The target is a bacterial DUF721 domain-containing protein.

Target sequence: MKSKRKKTKGFDSLSDILPNVINTFRHSPDEKLLQVFEIWNQAVGESVSQNAQPSAFKGRLLLVEVNSSVWMHQLQFLKEDIIRKINETMEEEVVEDIKFKIGTP

Starting minibinder sequence: PSPDFMEVMELLVEDPRRLRRDFIRILRELGYSRGKARLYFRIFLRQSLRFVKEFPDSEFSRKVYRAIKIFQ

A model of the two together, with the target as the first chain:
Amino acid sequence: MKSKRKKTKGFDSLSDILPNVINTFRHSPDEKLLQVFEIWNQAVGESVSQNAQPSAFKGRLLLVEVNSSVWMHQLQFLKEDIIRKINETMEEEVVEDIKFKIGTP
Amino acid sequence: PSPDFMEVMELLVEDPRRLRRDFIRILRELGYSRGKARLYFRIFLRQSLRFVKEFPDSEFSRKVYRAIKIFQ
Repeated sequence: MKSKRKKTKGFDSLSDILPNVINTFRHSPDEKLLQVFEIWNQAVGESVSQNAQPSAFKGRLLLVEVNSSVWMHQLQFLKEDIIRKINETMEEEVVEDIKFKIGTP
Repeated sequence: PSPDFMEVMELLVEDPRRLRRDFIRILRELGYSRGKARLYFRIFLRQSLRFVKEFPDSEFSRKVYRAIKIFQ
């Protein structure tokens, strides 16, 4: 069988190409962010992880989006413990500080 | 950037909000959590911005930049 299948550009092809695109992120500057995201629940626990999630790095500053000001205030008290747990789990000092900001996870 | 990455940027230019919806939906169908699908989209936007900064004078880059700004 030989038919010239129309190679659609456009949105119909997106499902075929997205896996390739996101796979490259594992070998990019965003690798550390993805690794921290994977261990986040272990580091902060289920309750915190449902209300706060990593969103970016600026150097060694981890940005964490939080869904309420109550959680933001409470997480400030846990900041150093969270940093220690992340770095111990990663076996590397990837996080120096955390900045919390209100956002939609 | 890979040919596949370039193709997704072309879709970003074509319809930014549709791309975000379809991007997240497809990753959710592949088994990723909503949080992780949203994180991948943010990473895609940051990498697109790096491309724009590499080729700031191209018309395509200016279109990509305008599309990225929709989400800010």

Every structure and binding outcome here is computed, not measured.

## Variant 1: positions 22 and 43

Q: The starting design is our running best. Its Asp22, in helix 2, grazes target Phe11 and Leu14, while Ile43, in helix 3, rests against target Phe25, Asp30 and Leu34. True or false: with Asp22Gly and Ile43Ser, predicted binding weakens.

A: True, and by a large margin. The variant cannot be placed reliably on the target. Serine may leave a hydrophobic patch uncovered, and glycine may destabilize helix 2, but we cannot separate the two.

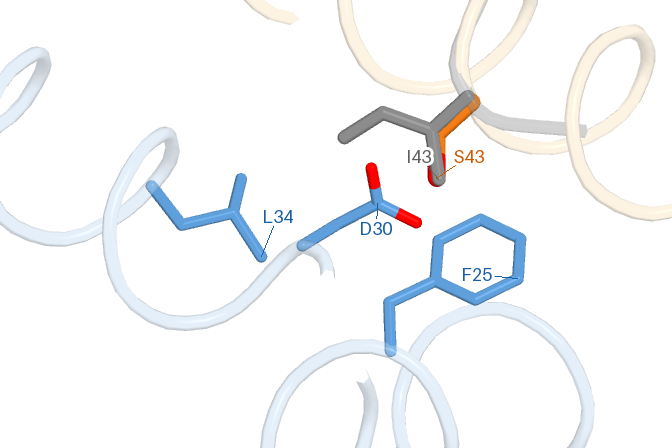
Ile43Ser, overlaid on the earlier pose near target Phe25, Asp30 and Leu34, with the old side chain gray, the new one orange and target residues blue. Each close-up shows one of several predicted models, with close polar atoms joined by dashes; the text counts only contacts that most of the models share.

## Variant 2: positions 4 and 23

Q: Binder Asp4, in helix 1, touches target Ile17 and hydrogen-bonds to Asn20. Binder Phe23 meets target Leu18. Where does Asp4Trp with Phe23Tyr land relative to the running best?

A: Below it in predicted binding. Trp4 touches Ile17 and Asn20 without the hydrogen bond, and Tyr23 keeps Leu18. Binder Phe5, Glu7 and Val8 each lose contact with part of the target, suggesting that the bulky tryptophan shifts helix 1.

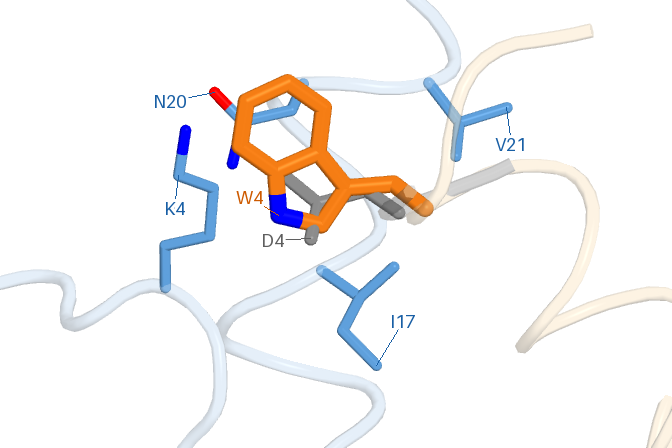
Asp4Trp beside target Lys4, Ile17, Asn20 and Val21.

## Variant 3: positions 8, 22 and 40

Q: Binder Val8 lies against target Leu14 and Ile17, Asp22 skims target Phe11 and Leu14, and Tyr40 covers target Ile22, Phe25 and Leu34. What's the binding verdict on Val8Ala, Asp22Glu and Tyr40Arg?

A: Unfavorable: predicted binding is weaker. Ala8 meets target Val21 instead, and Glu22 touches Phe11. Arg40 forms a salt bridge with target Glu31 but lets go of Phe25. The new charge pair may not repay the loss of hydrophobic surface at positions 8 and 40.

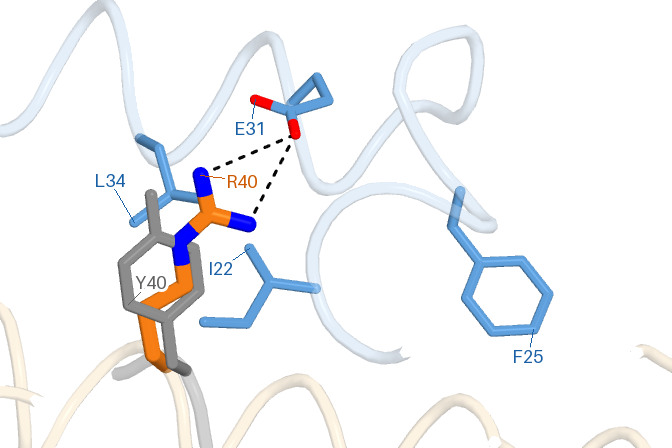
Tyr40Arg among target Ile22, Phe25, Glu31 and Leu34.

## Variant 4: positions 4, 14 and 42

Q: Binder Asp4 hydrogen-bonds to target Asn20, Glu14 touches target Phe11, and Arg42 pairs with target Glu65. True or false: Asp4His, Glu14Leu and Arg42Gln together weaken predicted binding.

A: False; it is about the same. His4 preserves the hydrogen bond and Leu14 stays on Phe11, while Gln42 only brushes target Ser55 and Glu65. The salt bridge seems dispensable here, unless the other changes compensate.

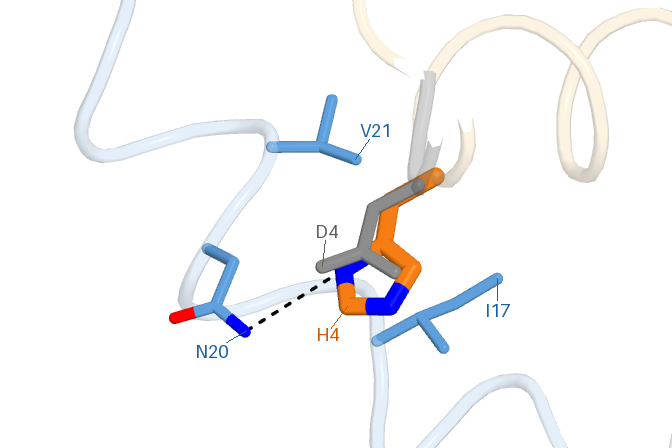
Asp4His near target Ile17, Asn20 and Val21.

## Variant 5: positions 19, 22 and 50

Q: Binder Leu19 sits against target Phe11 and Leu14, which Asp22 hardly reaches, and Arg50 forms a salt bridge with target Asp30. Where do Leu19Ala, Asp22Phe and Arg50Ala put us?

A: On par with the running best, by prediction. Ala19 nearly loses contact and Ala50 has no lasting partner, but Phe22 settles against Phe11 and Leu14. Its ring plausibly takes over the job of Leu19.

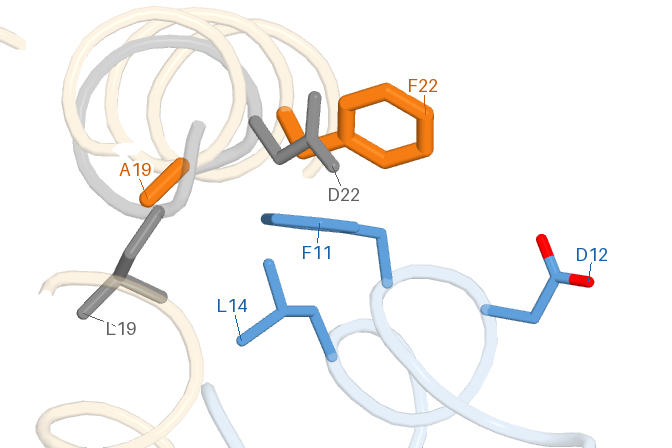
Asp22Phe and Leu19Ala near target Phe11, Asp12 and Leu14.

## Variant 6: positions 18 and 19

Q: In binder helix 2, Arg18 leans on target Phe11, and Leu19 on Phe11 and Leu14. What's the verdict on Arg18Ala with Leu19Trp?

A: Indifferent: no real change in predicted binding. Ala18 falls out of contact, and Trp19 touches target Leu14 and Leu18. Binder Ile26 picks up Phe11 while helix 1 sheds some contacts, so gains and losses may cancel.

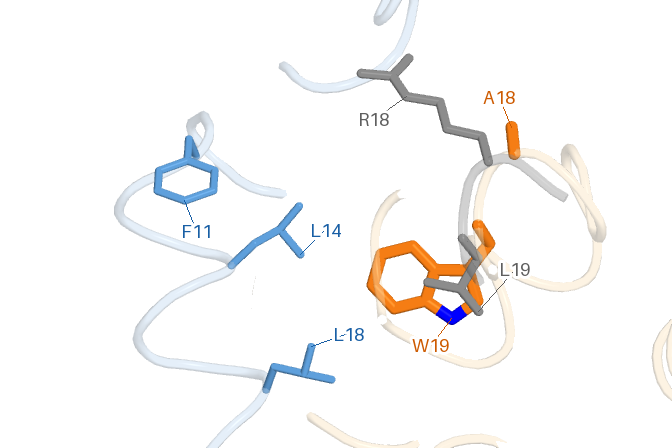
Leu19Trp and Arg18Ala with target Phe11, Leu14 and Leu18.

## Variant 7: positions 18 and 23

Q: Binder Arg18 contacts target Phe11, and Phe23 contacts target Leu18. True or false: with Arg18Lys and Phe23Ala, the binder is predicted to hold less well.

A: False; it is expected to bind about as well. Lys18 still reaches Phe11, whereas Ala23 just skims target Leu14 and Leu18. The ring at position 23 appears to contribute little, perhaps because binder Ile26 also covers Leu18.

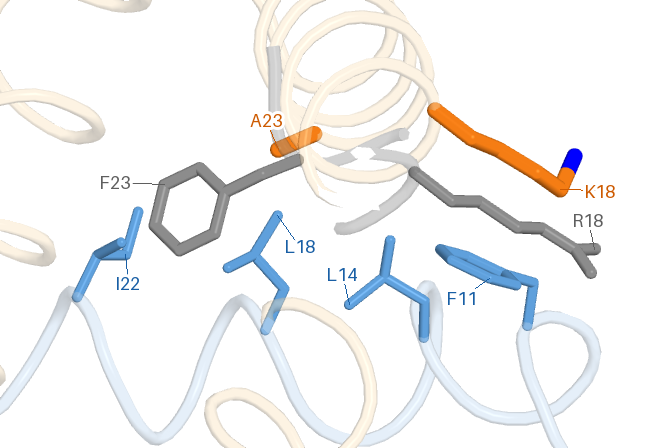
Phe23Ala and Arg18Lys near target Phe11, Leu14, Leu18 and Ile22.

## Variant 8: positions 14 and 27

Q: Binder Glu14 touches target Phe11, and Leu27, in helix 2, nestles against target Ile22. Where does Glu14Met with Leu27Tyr land?

A: Below the running best in predicted binding. Met14 adds target Lys9, and Tyr27 keeps Ile22 while hydrogen-bonding to the backbone of target Leu18. The salt bridge from binder Arg50 to target Asp30 disappears, but variant 5 tolerated that. The contacts do not explain this decline.

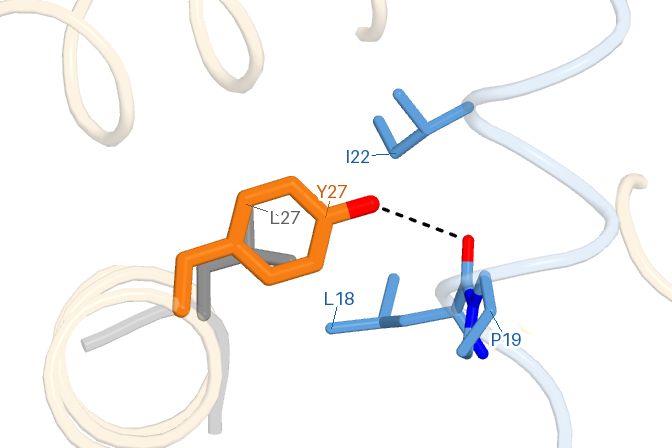
Leu27Tyr beside target Leu18, Pro19 and Ile22.

## Variant 9: positions 19 and 22

Q: Binder Leu19 engages target Phe11 and Leu14, with Asp22 at their edge. What's the binding verdict on Leu19Gln with Asp22Phe?

A: Indifferent: predicted binding holds steady. Gln19 makes only glancing contact, and Phe22 lies against target Gly10 and Phe11. Binder Arg25 and Ile26 gain Phe11 as Leu11 loses it. The target's ring seems to accept several arrangements of neighbors.

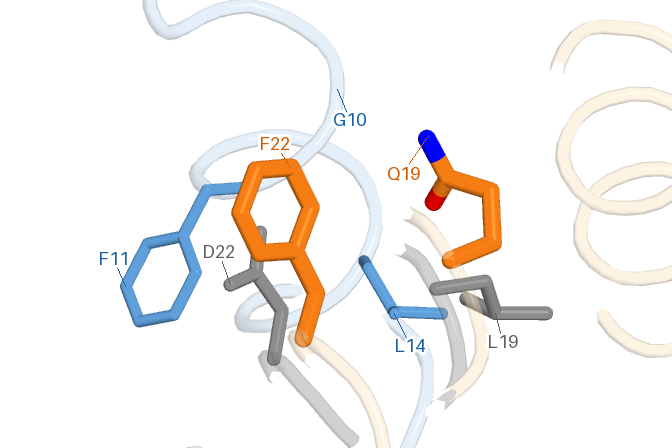
Asp22Phe and Leu19Gln near target Gly10, Phe11 and Leu14.

## Variant 10: position 39

Q: Binder Leu39, in helix 3, fits against target Leu33 and Phe37. True or false: Leu39Phe lowers predicted affinity.

A: False; it stays about level. Phe39 keeps both partners and adds target Leu34, but binder Ile43 loses Leu34 and Arg38 eases off target Pro105. The larger side chain probably just redistributes the packing.

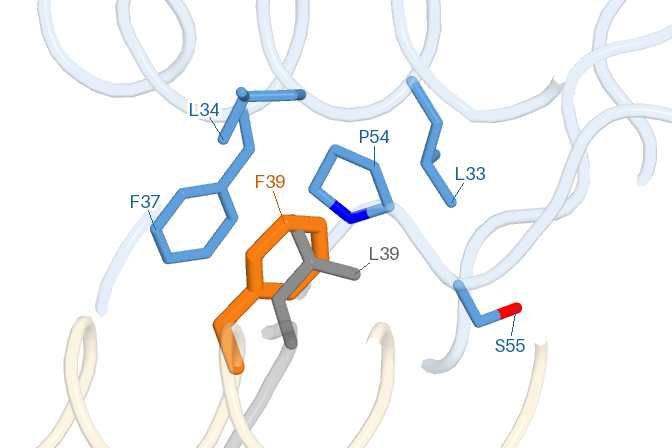
Leu39Phe among target Leu33, Leu34, Phe37, Pro54 and Ser55.

## Variant 11: positions 8, 19 and 36

Q: Binder Val8 touches target Leu14 and Ile17, and Leu19 touches target Phe11 and Leu14. Binder Lys36 lies along target Phe37 and pairs with Glu38. Where do Val8Leu, Leu19Phe and Lys36Glu land together?

A: On par with the running best in predicted binding. Leu8 meets target Ile17 and Val21, Phe19 keeps Phe11, and Glu36 keeps Phe37 without the salt bridge. Binder Arg42 gains a hydrogen bond to the backbone of target Thr104, and Arg50 loses target Asp30. Retained hydrophobic contact may matter more than these charge pairs.

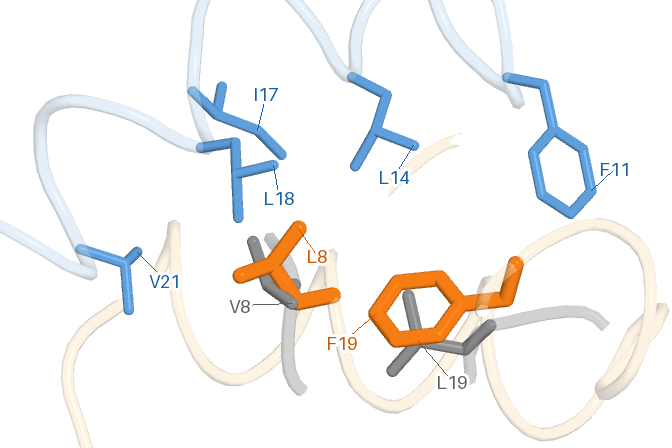
Val8Leu and Leu19Phe with target Phe11, Leu14, Ile17, Leu18 and Val21.

## Variant 12: position 4

Q: Binder Asp4 contacts target Ile17 and hydrogen-bonds to Asn20. What's the verdict on Asp4Asn alone?

A: Indifferent: predicted binding scarcely moves. Asn4 keeps Ile17 but drops the hydrogen bond, and binder Glu7 loses its bond to target Ser13. Neither these bonds nor the charge at position 4 looks essential.

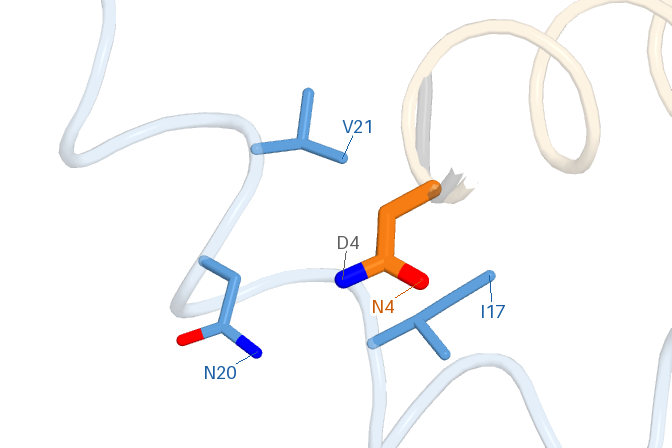
Asp4Asn near target Ile17, Asn20 and Val21.

## Variant 13: positions 6 and 35

Q: Binder Met6, in helix 1, has no regular target partner, and Gly35, in helix 3, only grazes target Phe37 and Gln53. True or false: Met6Arg with Gly35Phe weakens predicted binding.

A: False; predicted binding improves, and both changes enter the running best. Arg6 stays clear of the target, while Phe35 contacts target Phe37, Gln50, Gln53 and Pro105. Binder Arg42 also bonds to the backbone of target Thr104. The ring likely fills space that glycine left empty, though neither change is tested alone.

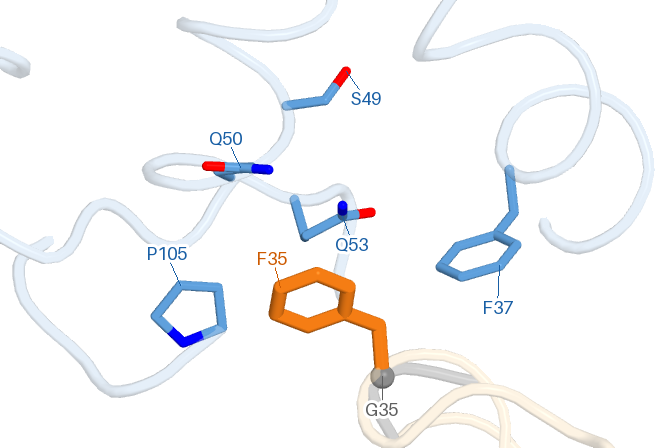
Gly35Phe among target Phe37, Ser49, Gln50, Gln53 and Pro105.

## Variant 14: positions 4 and 19

Q: Binder Asp4 still meets target Ile17 and Asn20, and Leu19 meets target Phe11 and Leu14. Where does Asp4Glu with Leu19Phe land against the new running best?

A: Above it in predicted binding, so both carry forward. Glu4 touches and hydrogen-bonds to Asn20, and Phe19 holds Phe11 and Leu14. Binder Phe44 gains contact with target Val21 and Phe25, hinting at closer seating. Leu19Phe also appeared in the neutral variant 11, so any benefit from it may depend on context.

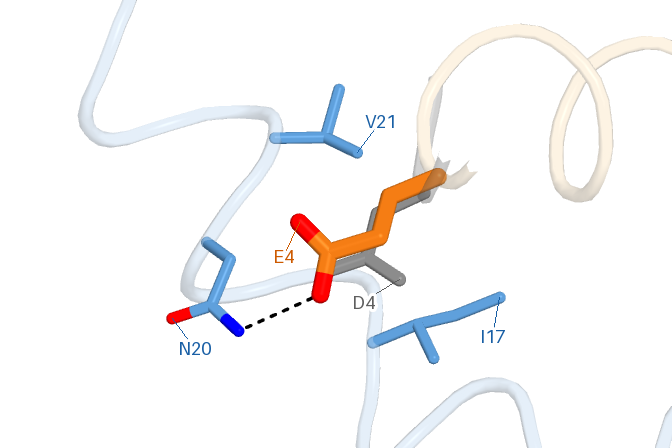
Asp4Glu beside target Ile17, Asn20 and Val21.

## Variant 15: position 42

Q: Binder Arg42 now pairs with target Glu65 and hydrogen-bonds to the backbone of target Thr104. What's the binding verdict on Arg42Lys?

A: Favorable: predicted binding is stronger, and Lys42 joins the running best. This time a single change earns the credit. Lysine makes the same salt bridge and hydrogen bond, so the contacts leave the gain unexplained.

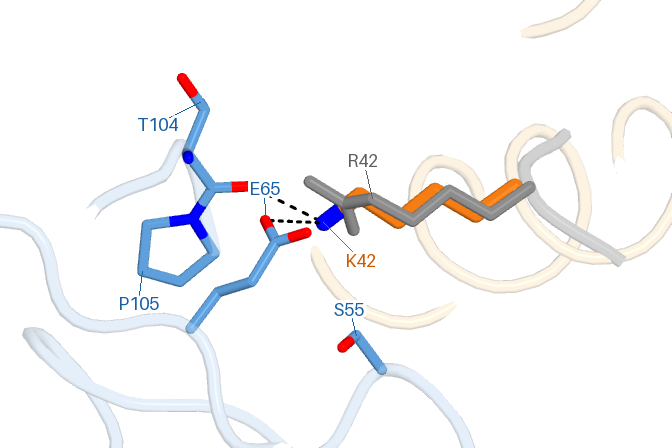
Arg42Lys near target Ser55, Glu65, Thr104 and Pro105.

## Variant 16: positions 36, 44 and 47

Q: In binder helix 3, Lys36 meets target Phe37 and Glu38, Phe44 covers target Val21 and Phe25, and Gln47 touches Phe25 and hydrogen-bonds to target Asp30. True or false: Lys36Glu, Phe44Leu and Gln47Arg reduce predicted affinity.

A: False; it rises, and all three are kept. Glu36 retains only Phe37, and Leu44 only Phe25. Arg47 stays on Phe25, forms a salt bridge with Asp30 and bonds to the backbone of target Thr24. Binder Tyr40 gains a hydrogen bond to target Arg26, while Glu4 leaves Asn20 and is left touching Ile17. Arginine's long stem and charged tip may suit this mixed surface, but the credit belongs to the set.

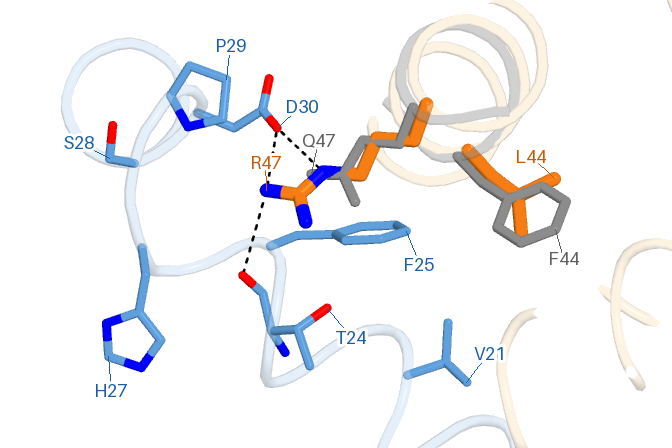
Gln47Arg and Phe44Leu near target Val21, Thr24, Phe25 and Asp30.

## Variant 17: positions 4 and 38

Q: Binder Glu4 touches target Ile17, and Arg38, in helix 3, hydrogen-bonds to the backbone of target Pro105. Where does Glu4Tyr with Arg38Asp land?

A: Far below the running best in predicted binding. Tyr4 contacts target Ile17 and Asn20, but Asp38 finds no stable partner. Binder Phe35 loses target Gln50 and Gln53, and Tyr32 loses target Ile22. Pro105 ends the target chain, so its carboxylate may welcome arginine and repel aspartate. Bulk at position 4 could also contribute, as suspected in variant 2.

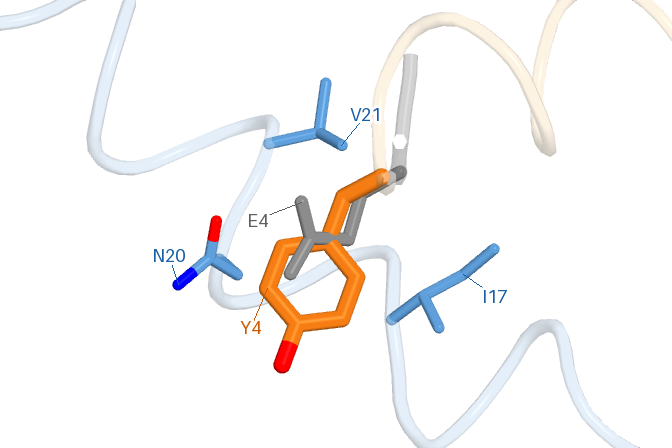
Glu4Tyr near target Ile17, Asn20 and Val21.

## What the target wants

The best design is variant 16, predicted to bind far better than the start. It carries Asp4Glu, Met6Arg, Leu19Phe, Gly35Phe, Lys36Glu, Arg42Lys, Phe44Leu and Gln47Arg.

Final sequence: PSPEFREVMELLVEDPRRFRRDFIRILRELGYSRFEARLYFKILLRRSLRFVKEFPDSEFSRKVYRAIKIFQ

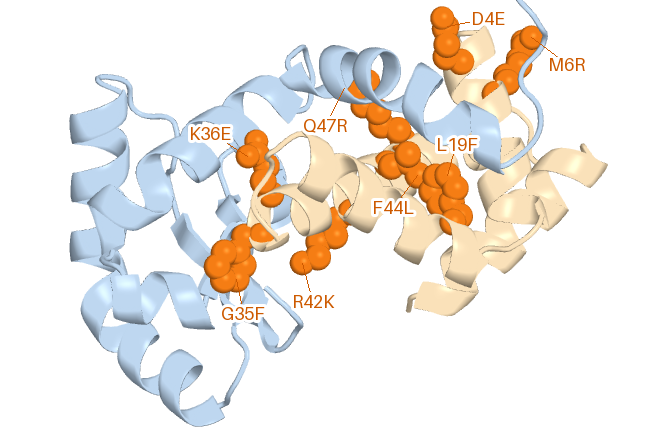
The final complex, with the target pale blue, the binder pale orange and side chains that differ from the start as orange spheres.

The predictions favor hydrophobic cover along the target from Phe11 to Phe37. Binder Val8, Leu11, Phe19, Ile26 and Leu27 meet the stretch from Phe11 to Ile22, with considerable freedom at binder positions 18, 19 and 23. On helix 3, they favor a ring at position 35, leucine or phenylalanine at 39, and substantial hydrophobic side chains such as Tyr40 and Ile43 against target Phe25 and Leu34.

Around this core, they favor well-placed positive charges: binder Arg38 at the target's chain end, lysine over arginine at 42 facing target Glu65, and Arg47 facing target Asp30. The salt bridges from binder positions 36 and 50 appear expendable.

The predictions caution against tryptophan or tyrosine at binder position 4, alanine at 8, glycine at 22, tyrosine at 27, aspartate at 38, arginine at 40 and serine at 43. Each comes with other changes, so these are suspicions rather than isolated effects.